Scientist: The target is a DnaA-like protein from Rhodobacterales.

Target sequence: MPQQLSFDLPVRPSLAAGDYVVSEANEAAYVMVCEQAWPVGKMALIGAPGAGKTHLARVWQAQMGGHIWQAGGLDAGGGLPPDGANLVIEDMERLPRSAEEYVFHVHNHILNTGGQLLVTSDRGPGDWAIRLPDLASRMQAMPAVSIGDPDEWLMTAVLAKLFADRQLVPTPDVIPFLVSKLPRSLAIAADVVAQMDAAALAHRRPLNRPLARQVLDNRAVHG

Starting minibinder: MSKREEFREIFEDFQKKFDEFMEKQEEFEKLEWTEETRKEYEEVFNKFYEALQEFAEKYRKIFRR

The two are predicted to dock like this:
Amino acid sequence: MPQQLSFDLPVRPSLAAGDYVVSEANEAAYVMVCEQAWPVGKMALIGAPGAGKTHLARVWQAQMGGHIWQAGGLDAGGGLPPDGANLVIEDMERLPRSAEEYVFHVHNHILNTGGQLLVTSDRGPGDWAIRLPDLASRMQAMPAVSIGDPDEWLMTAVLAKLFADRQLVPTPDVIPFLVSKLPRSLAIAADVVAQMDAAALAHRRPLNRPLARQVLDNRAVHG
Amino acid sequence: MSKREEFREIFEDFQKKFDEFMEKQEEFEKLEWTEETRKEYEEVFNKFYEALQEFAEKYRKIFRR
């Protein structure tokens, strides 16, 4: 039989499909941080620089009261916050080794007196290089909410959604390959899926790793 | 149940399904791409897509009221 003759009634995947997933995640971060009580009294807000962490932290601080500290400006000395105080510590990845015991005591004081502690960082607590074991344990146990740029699981989920929204099923190695090669941009992910769709249809090719590589190579030449 | 507890439940459920999908991805990467393996993988892929849609819908119910 001849190959599929396309009349090119386009599958019109929403170019905002990735934006829905990102928008849902950012809205969840807002609600998790700002619209509910925290059972353990602490929360980490994780996201790339410019993702909106400081904005959300300031919204929370305006609602709750308290202070915002910069982790990089802390040292071994300092008083404890008032009983019941809420606190934001920004950019925990920049916490000096010399401030770790102080922050451990502040953490315990905030929680023991009924306050809440919000911290922000561009990476998870395991990557903050904390040397004091007691502080490291407390930070790694902290519930975390992500905002902004997608991580690997979100890129995987979005790529799967982008293909499935077009009623396409790529070979099993395509999505892992794309996750490993693409910048962490949902807009680029959407473009690549659309380009693979168009190329596969035009040339009657399977949605496989060779096609994905060709699409990426073409983008590197033209972009 | 608080919104945070509800979110944690739906996220943990989705995380489990995501991990299962990743394991299947690795398994199917090693298989010869035949008509039978294609159909089996399509079921796995579509099941994950359904899990993602379910997560998104449950998320909206929690956070949009």

All structures and effects of mutations here are inferred from computer predictions rather than measured.

The first step gives the binder aspartates in place of Lys3, which grazes target Glu35, and Gln25, which hydrogen-bonds to the target's Pro172 backbone. Is affinity predicted to rise or fall against the parent, our best design so far?

Colleague: It is predicted to fall sharply, and no reliable pose emerges. Aspartate is shorter and cannot donate that hydrogen bond, though either mutation could be responsible.

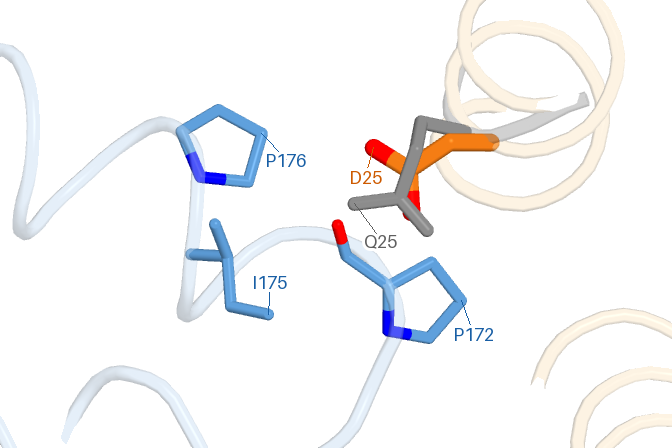
Aspartate in place of Gln25 near target Pro172, Ile175 and Pro176, with the old side chain gray, the new orange and the target blue. Throughout, dashed lines are the polar contacts of just the one model drawn; the discussion ignores those that don't recur across predictions.

Scientist: Next is leucine in place of Trp33, a binder loop residue resting on target Thr171 and Pro172. Should it bind worse?

Colleague: Yes, it should, and its placement becomes uncertain. Proline stacks well against aromatic faces, which leucine lacks.

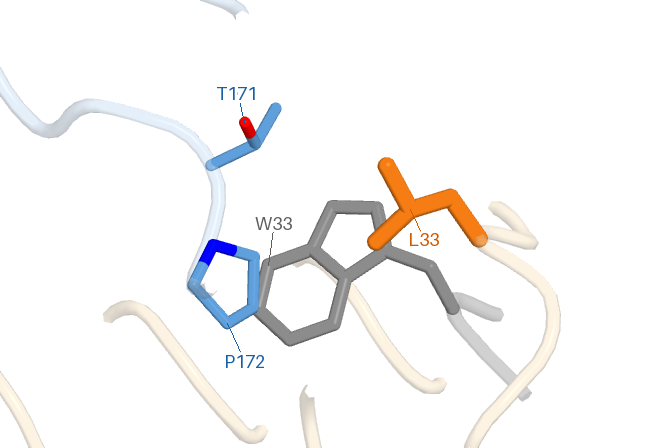
Leucine in place of Trp33, with target Thr171 and Pro172.

Scientist: Would glutamine in place of Phe63 and histidine in place of Arg65 be worth keeping? Neither original residue, near the binder's end, steadily touches the target.

Colleague: Not especially; predicted binding barely changes. The pose shifts, but the replacements make no steady contact either.

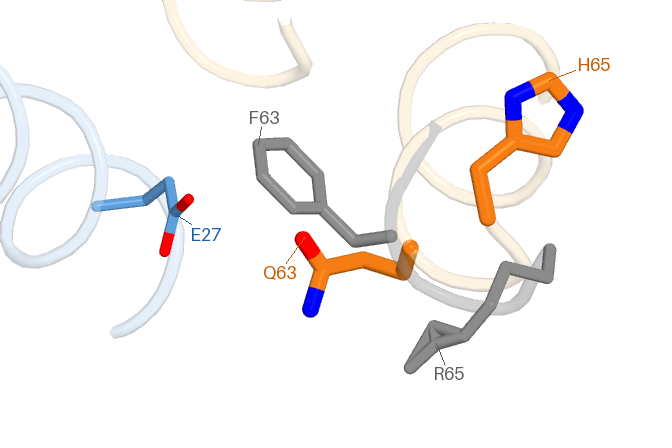
Glutamine in place of Phe63 and histidine in place of Arg65, with target Glu27.

Scientist: In the binder's first helix, Phe18 lies against target Trp153 and Thr156, and Gln25 bonds to target Pro172. Do methionine in place of Phe18 and phenylalanine in place of Gln25 strengthen binding?

Colleague: No, modelled binding weakens greatly, with no dependable pose. Losing an aromatic contact or a hydrogen bond could each explain it.

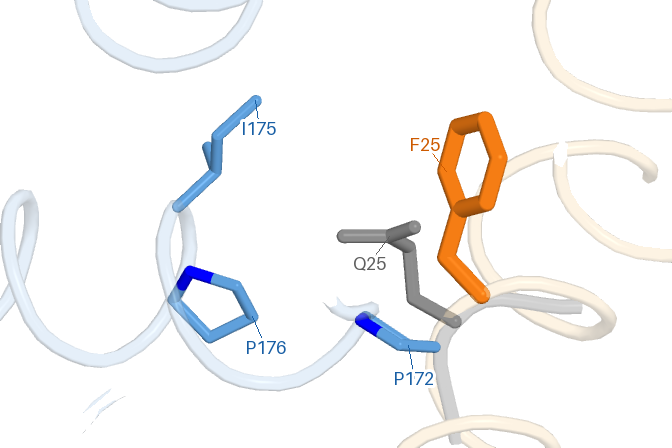
Phenylalanine in place of Gln25, with target Pro172, Ile175 and Pro176.

Scientist: In the second helix, Glu42 touches target Val169, and Phe48 covers target Ala157 and Ala160. With arginine in place of Glu42 and leucine in place of Phe48, is binding kept, gained or lost?

Colleague: Some is likely lost, and the pose is unresolved. Leucine may cover those small alanines poorly, but the charge reversal could also matter.

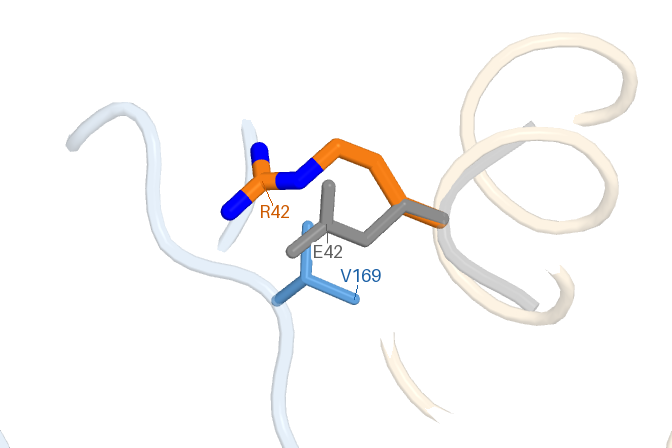
Arginine in place of Glu42, with target Val169.

Scientist: Binder Phe45 nestles among target Ala160, Ala164, Val169, Pro170 and Ile175. Does methionine in place of Phe45 lose or gain affinity?

Colleague: It loses heavily in the prediction, with no convincing pose. Methionine is hydrophobic too, so this pocket probably needs the ring's rigid bulk.

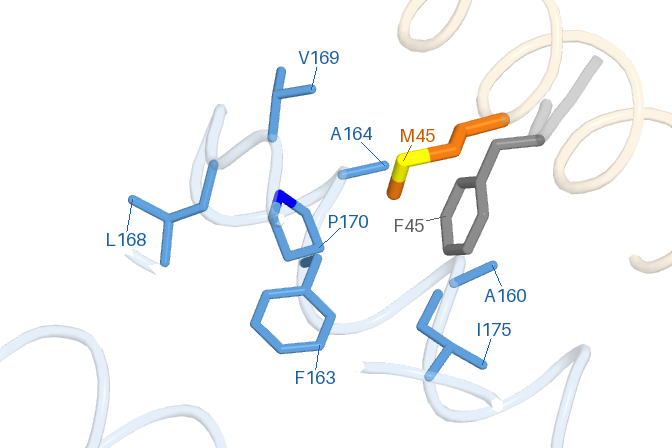
Methionine in place of Phe45, amid target Ala160, Ala164, Val169, Pro170 and Ile175.

Scientist: Should tyrosine in place of Lys3, which brushes target Glu35, and valine in place of Trp33, which rests on target Thr171 and Pro172, bind worse?

Colleague: Yes, much worse by prediction, and the binder finds no clear position. Valine presumably covers even less proline than leucine, though tyrosine may share the blame.

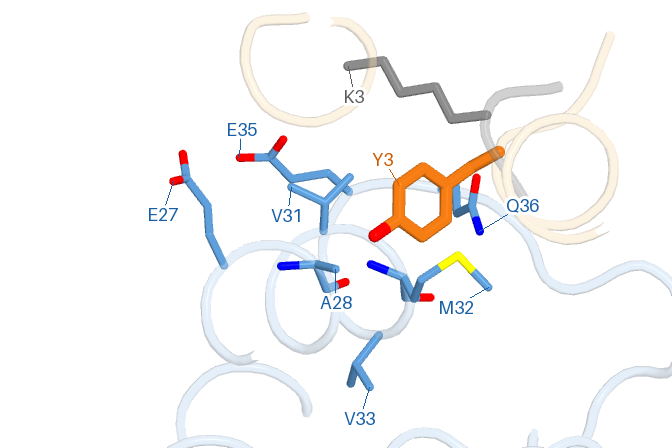
Tyrosine in place of Lys3, with target Val31, Met32 and Glu35.

Scientist: Binder Tyr41 leans on target Val169 and Pro172. Would arginine in place of Tyr41 be worth adopting?

Colleague: No, predicted binding declines steeply, leaving no trustworthy pose. A flexible, charged chain probably suits this nonpolar loop surface less than a ring does.

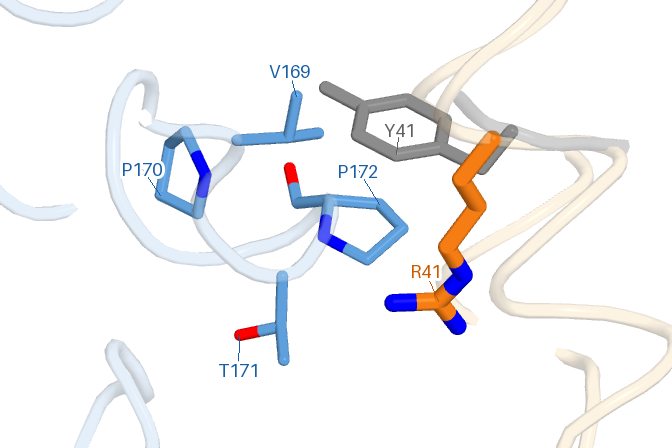
Arginine in place of Tyr41, with target Val169 through Pro172.

Scientist: Binder Phe14 contacts target Trp153, while binder Tyr49 lies along target Lys161 and Ala164 and hydrogen-bonds to Asp165. Do tyrosine in place of Phe14 and valine in place of Tyr49 bring stronger binding?

Colleague: No, computed binding weakens and the pose becomes doubtful. Valine cannot make that hydrogen bond, and the added hydroxyl at 14 may also fit poorly.

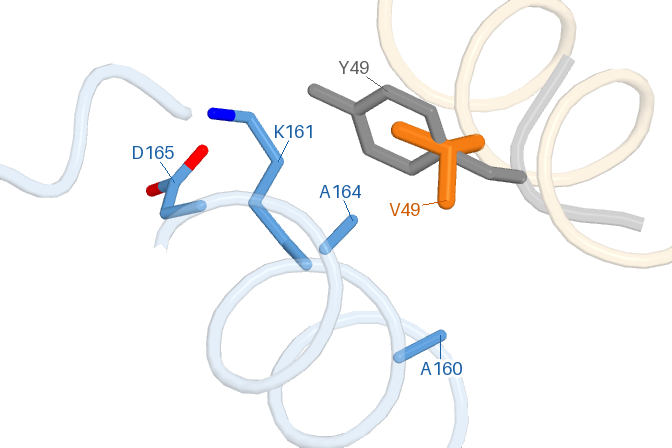
Valine in place of Tyr49, with target Lys161, Ala164 and Asp165.

Scientist: Binder Leu52 sits against target Ala157 and Lys161. Does isoleucine in place of Leu52 keep, gain or lose binding?

Colleague: It is expected to gain a great deal, and becomes the parent. Isoleucine branches nearer the backbone but touches the same residues, so the contacts don't explain the gain.

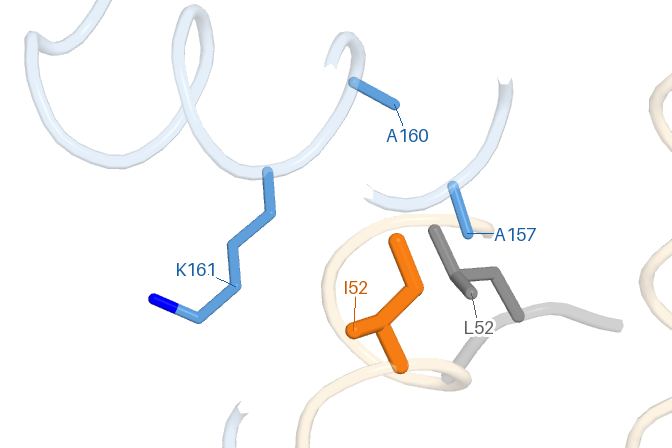
Isoleucine in place of Leu52, with target Ala157, Ala160 and Lys161.

Scientist: Now take methionine in place of Phe14, beside target Trp153, and arginine in place of Phe45, whose pocket here includes target Phe163. Does affinity rise or fall?

Colleague: Predicted affinity plunges, with no credible pose. Burying a charge in that hydrophobic pocket is probably costly, and the lost ring at 14 may contribute.

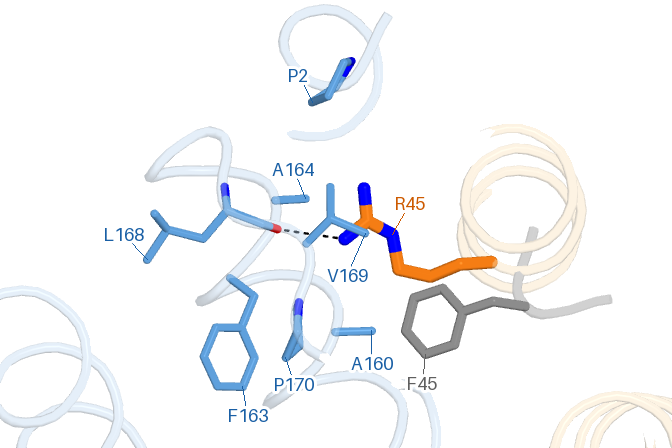
Arginine in place of Phe45, amid target Ala160, Phe163, Ala164 and Val169.

Scientist: Binder Gln53 and Ala56 have no steady target contact. Should asparagine in place of Gln53 and serine in place of Ala56 bind worse?

Colleague: No, the pair should bind better, and both enter the parent. Asn53 hydrogen-bonds to target Lys161, and Ser56 skims target Tyr20. The shorter amide may suit the lysine, though neither mutation appears alone.

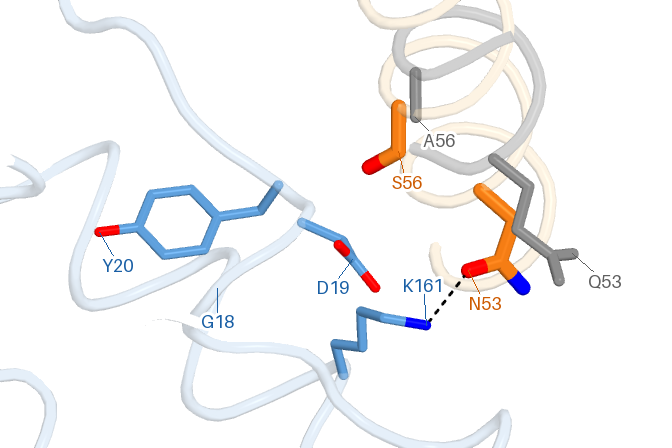
Asparagine in place of Gln53 and serine in place of Ala56, with target Tyr20 and Lys161.

Scientist: Binder Phe7 touches target Glu27, and binder Tyr59 touches target Val22 and Tyr30. Are serine in place of Phe7 and glutamate in place of Tyr59 worth keeping?

Colleague: Not particularly; modelled binding hardly moves. The pose shifts: Ser7 loses steady contact, Glu59 meets target Val21, and binder Phe55 reaches target Val22, perhaps compensating.

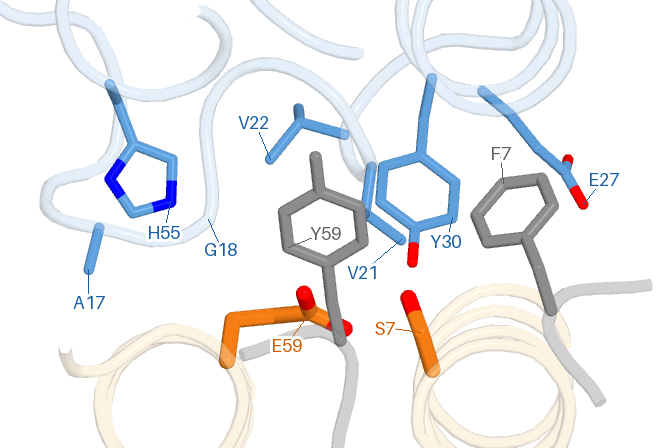
Serine in place of Phe7 and glutamate in place of Tyr59, with target Val21, Val22, Glu27 and Tyr30.

Scientist: Does glutamine in place of Tyr59 alone, again replacing the ring on target Val22 and Tyr30, strengthen binding?

Colleague: No, it roughly matches the parent in the prediction, and isn't kept. Gln59 touches target Val21 and Val22 and hydrogen-bonds to the latter's backbone, while binder Gln15 bonds to target Trp153. Polar contacts may offset the missing ring.

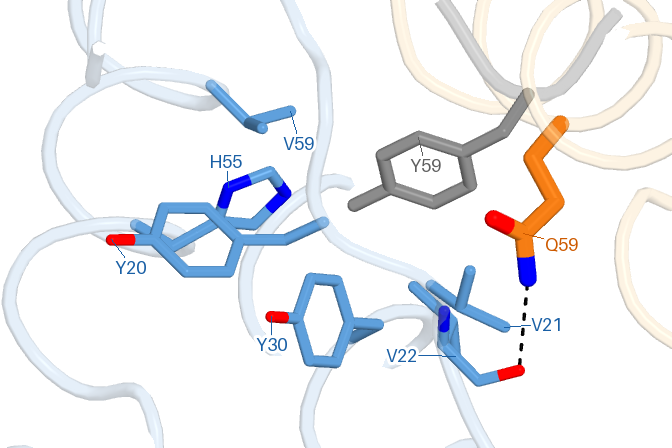
Glutamine in place of Tyr59, with target Val21, Val22 and Tyr30.

Scientist: What about leucine back in place of Ile52, against target Ala157 and Lys161? Is binding kept, gained or lost?

Colleague: It is likely kept at about the same level, so Ile52 stays. Binder Leu52 and Phe48 both lose target Ala157, while binder Gln15 and Tyr59 hydrogen-bond to target Trp153 and the Tyr20 backbone, respectively. Isoleucine's earlier advantage may depend on its surroundings.

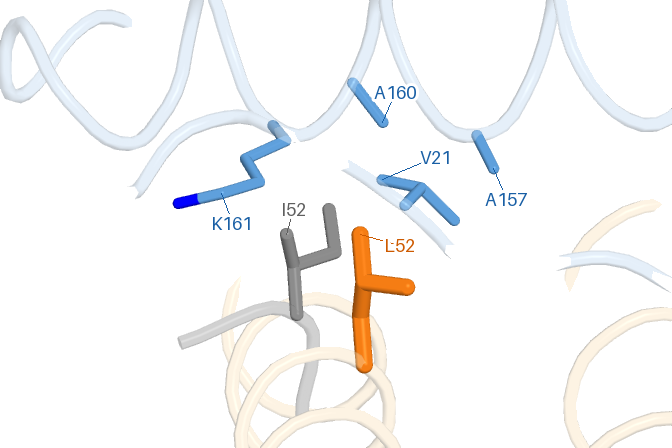
Leucine in place of Ile52, with target Ala157, Ala160 and Lys161.

Scientist: Consider tryptophan in place of Tyr41, which leans on target Val169 and Pro172, with glutamine in place of Lys58, which has no steady contact. Does affinity fall or rise?

Colleague: It is predicted to rise, and both join the parent. Trp41 gives up target Val169 but keeps Pro172 and hydrogen-bonds to the Pro170 backbone; Gln58 stays clear of the target. An aromatic face with a ring NH plausibly suits this loop, though its effect isn't isolated.

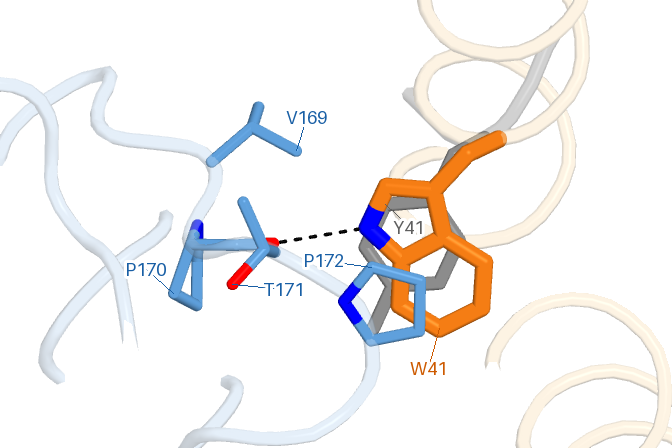
Tryptophan in place of Tyr41, with target Val169 through Pro172.

Scientist: Should valine in place of Phe11, which contacts target Trp153, and methionine in place of Phe45, in the pocket around target Ala160 and Ile175, bind worse?

Colleague: Yes, far worse in the model, with no settled pose. Methionine at 45 was already damaging alone, so valine's share is unknown.

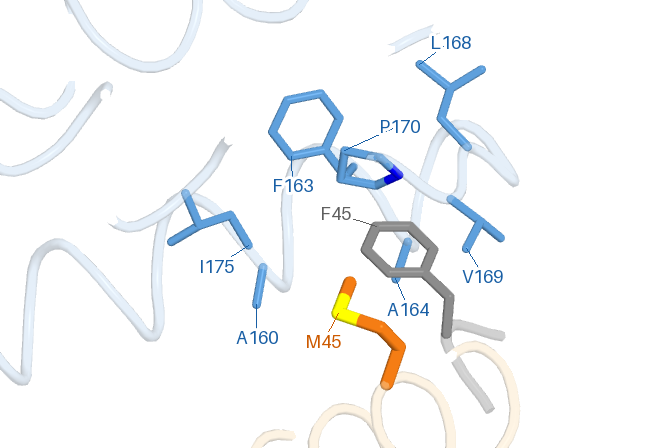
Methionine in place of Phe45, amid target Ala160, Phe163, Val169 and Ile175.

Scientist: Binder Asn46 has no steady contact, and binder Arg60 forms a salt bridge with target Asp19. Are leucine in place of Asn46 and asparagine in place of Arg60 worth adopting?

Colleague: Not really; predicted binding is about unchanged. Leu46 brushes target Val169, and Asn60 hydrogen-bonds to target Tyr20, perhaps making up for the salt bridge.

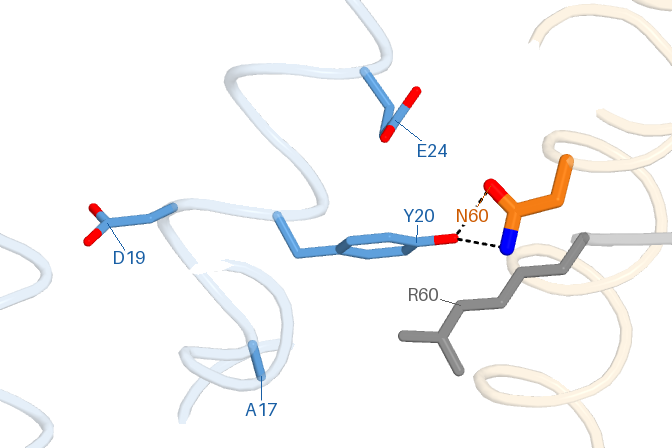
Asparagine in place of Arg60, with target Asp19 and Tyr20.

Scientist: Which design comes out best?

Colleague: The one carrying Trp41, Ile52, Asn53, Ser56 and Gln58. It has a confidently modelled interface and is predicted to bind far better than the start.

Final sequence: MSKREEFREIFEDFQKKFDEFMEKQEEFEKLEWTEETRKEWEEVFNKFYEAINEFSEQYRKIFRR

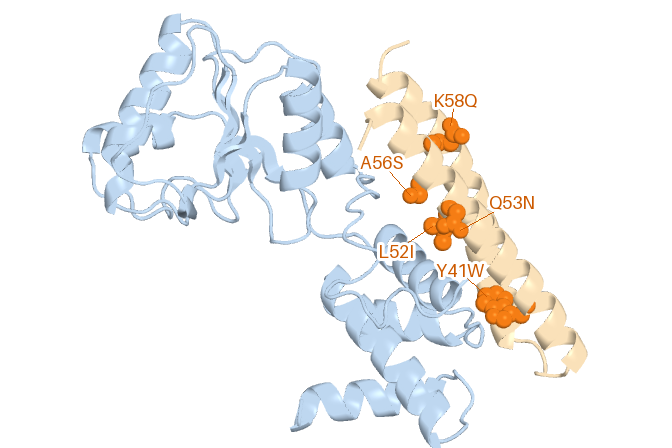
The final complex, with the target pale blue, the binder pale orange and the changed side chains as orange spheres.

Scientist: What does this target want from a binder?

Colleague: The predictions favor aromatic rings on its nonpolar surfaces: binder Phe45 in the pocket formed by target Ala160, Phe163, Ala164, Val169, Pro170 and Ile175, and binder Trp33 and Trp41 against target Pro172. They disfavor methionine at 45, smaller aliphatic residues at 33, and arginine at 41 or, probably, 45.

Less certainly, since these only changed in pairs, they favor retaining binder Phe11, Phe14 and Phe18 around target Trp153, and binder Gln25, Glu42, Phe48 and Tyr49. Beside target Lys161, they favor a branched hydrophobic residue at binder position 52 and, tentatively, asparagine at 53. Binder positions 7, 59, 60, 63 and 65 appear to tolerate the polar replacements tried, without predicted gain.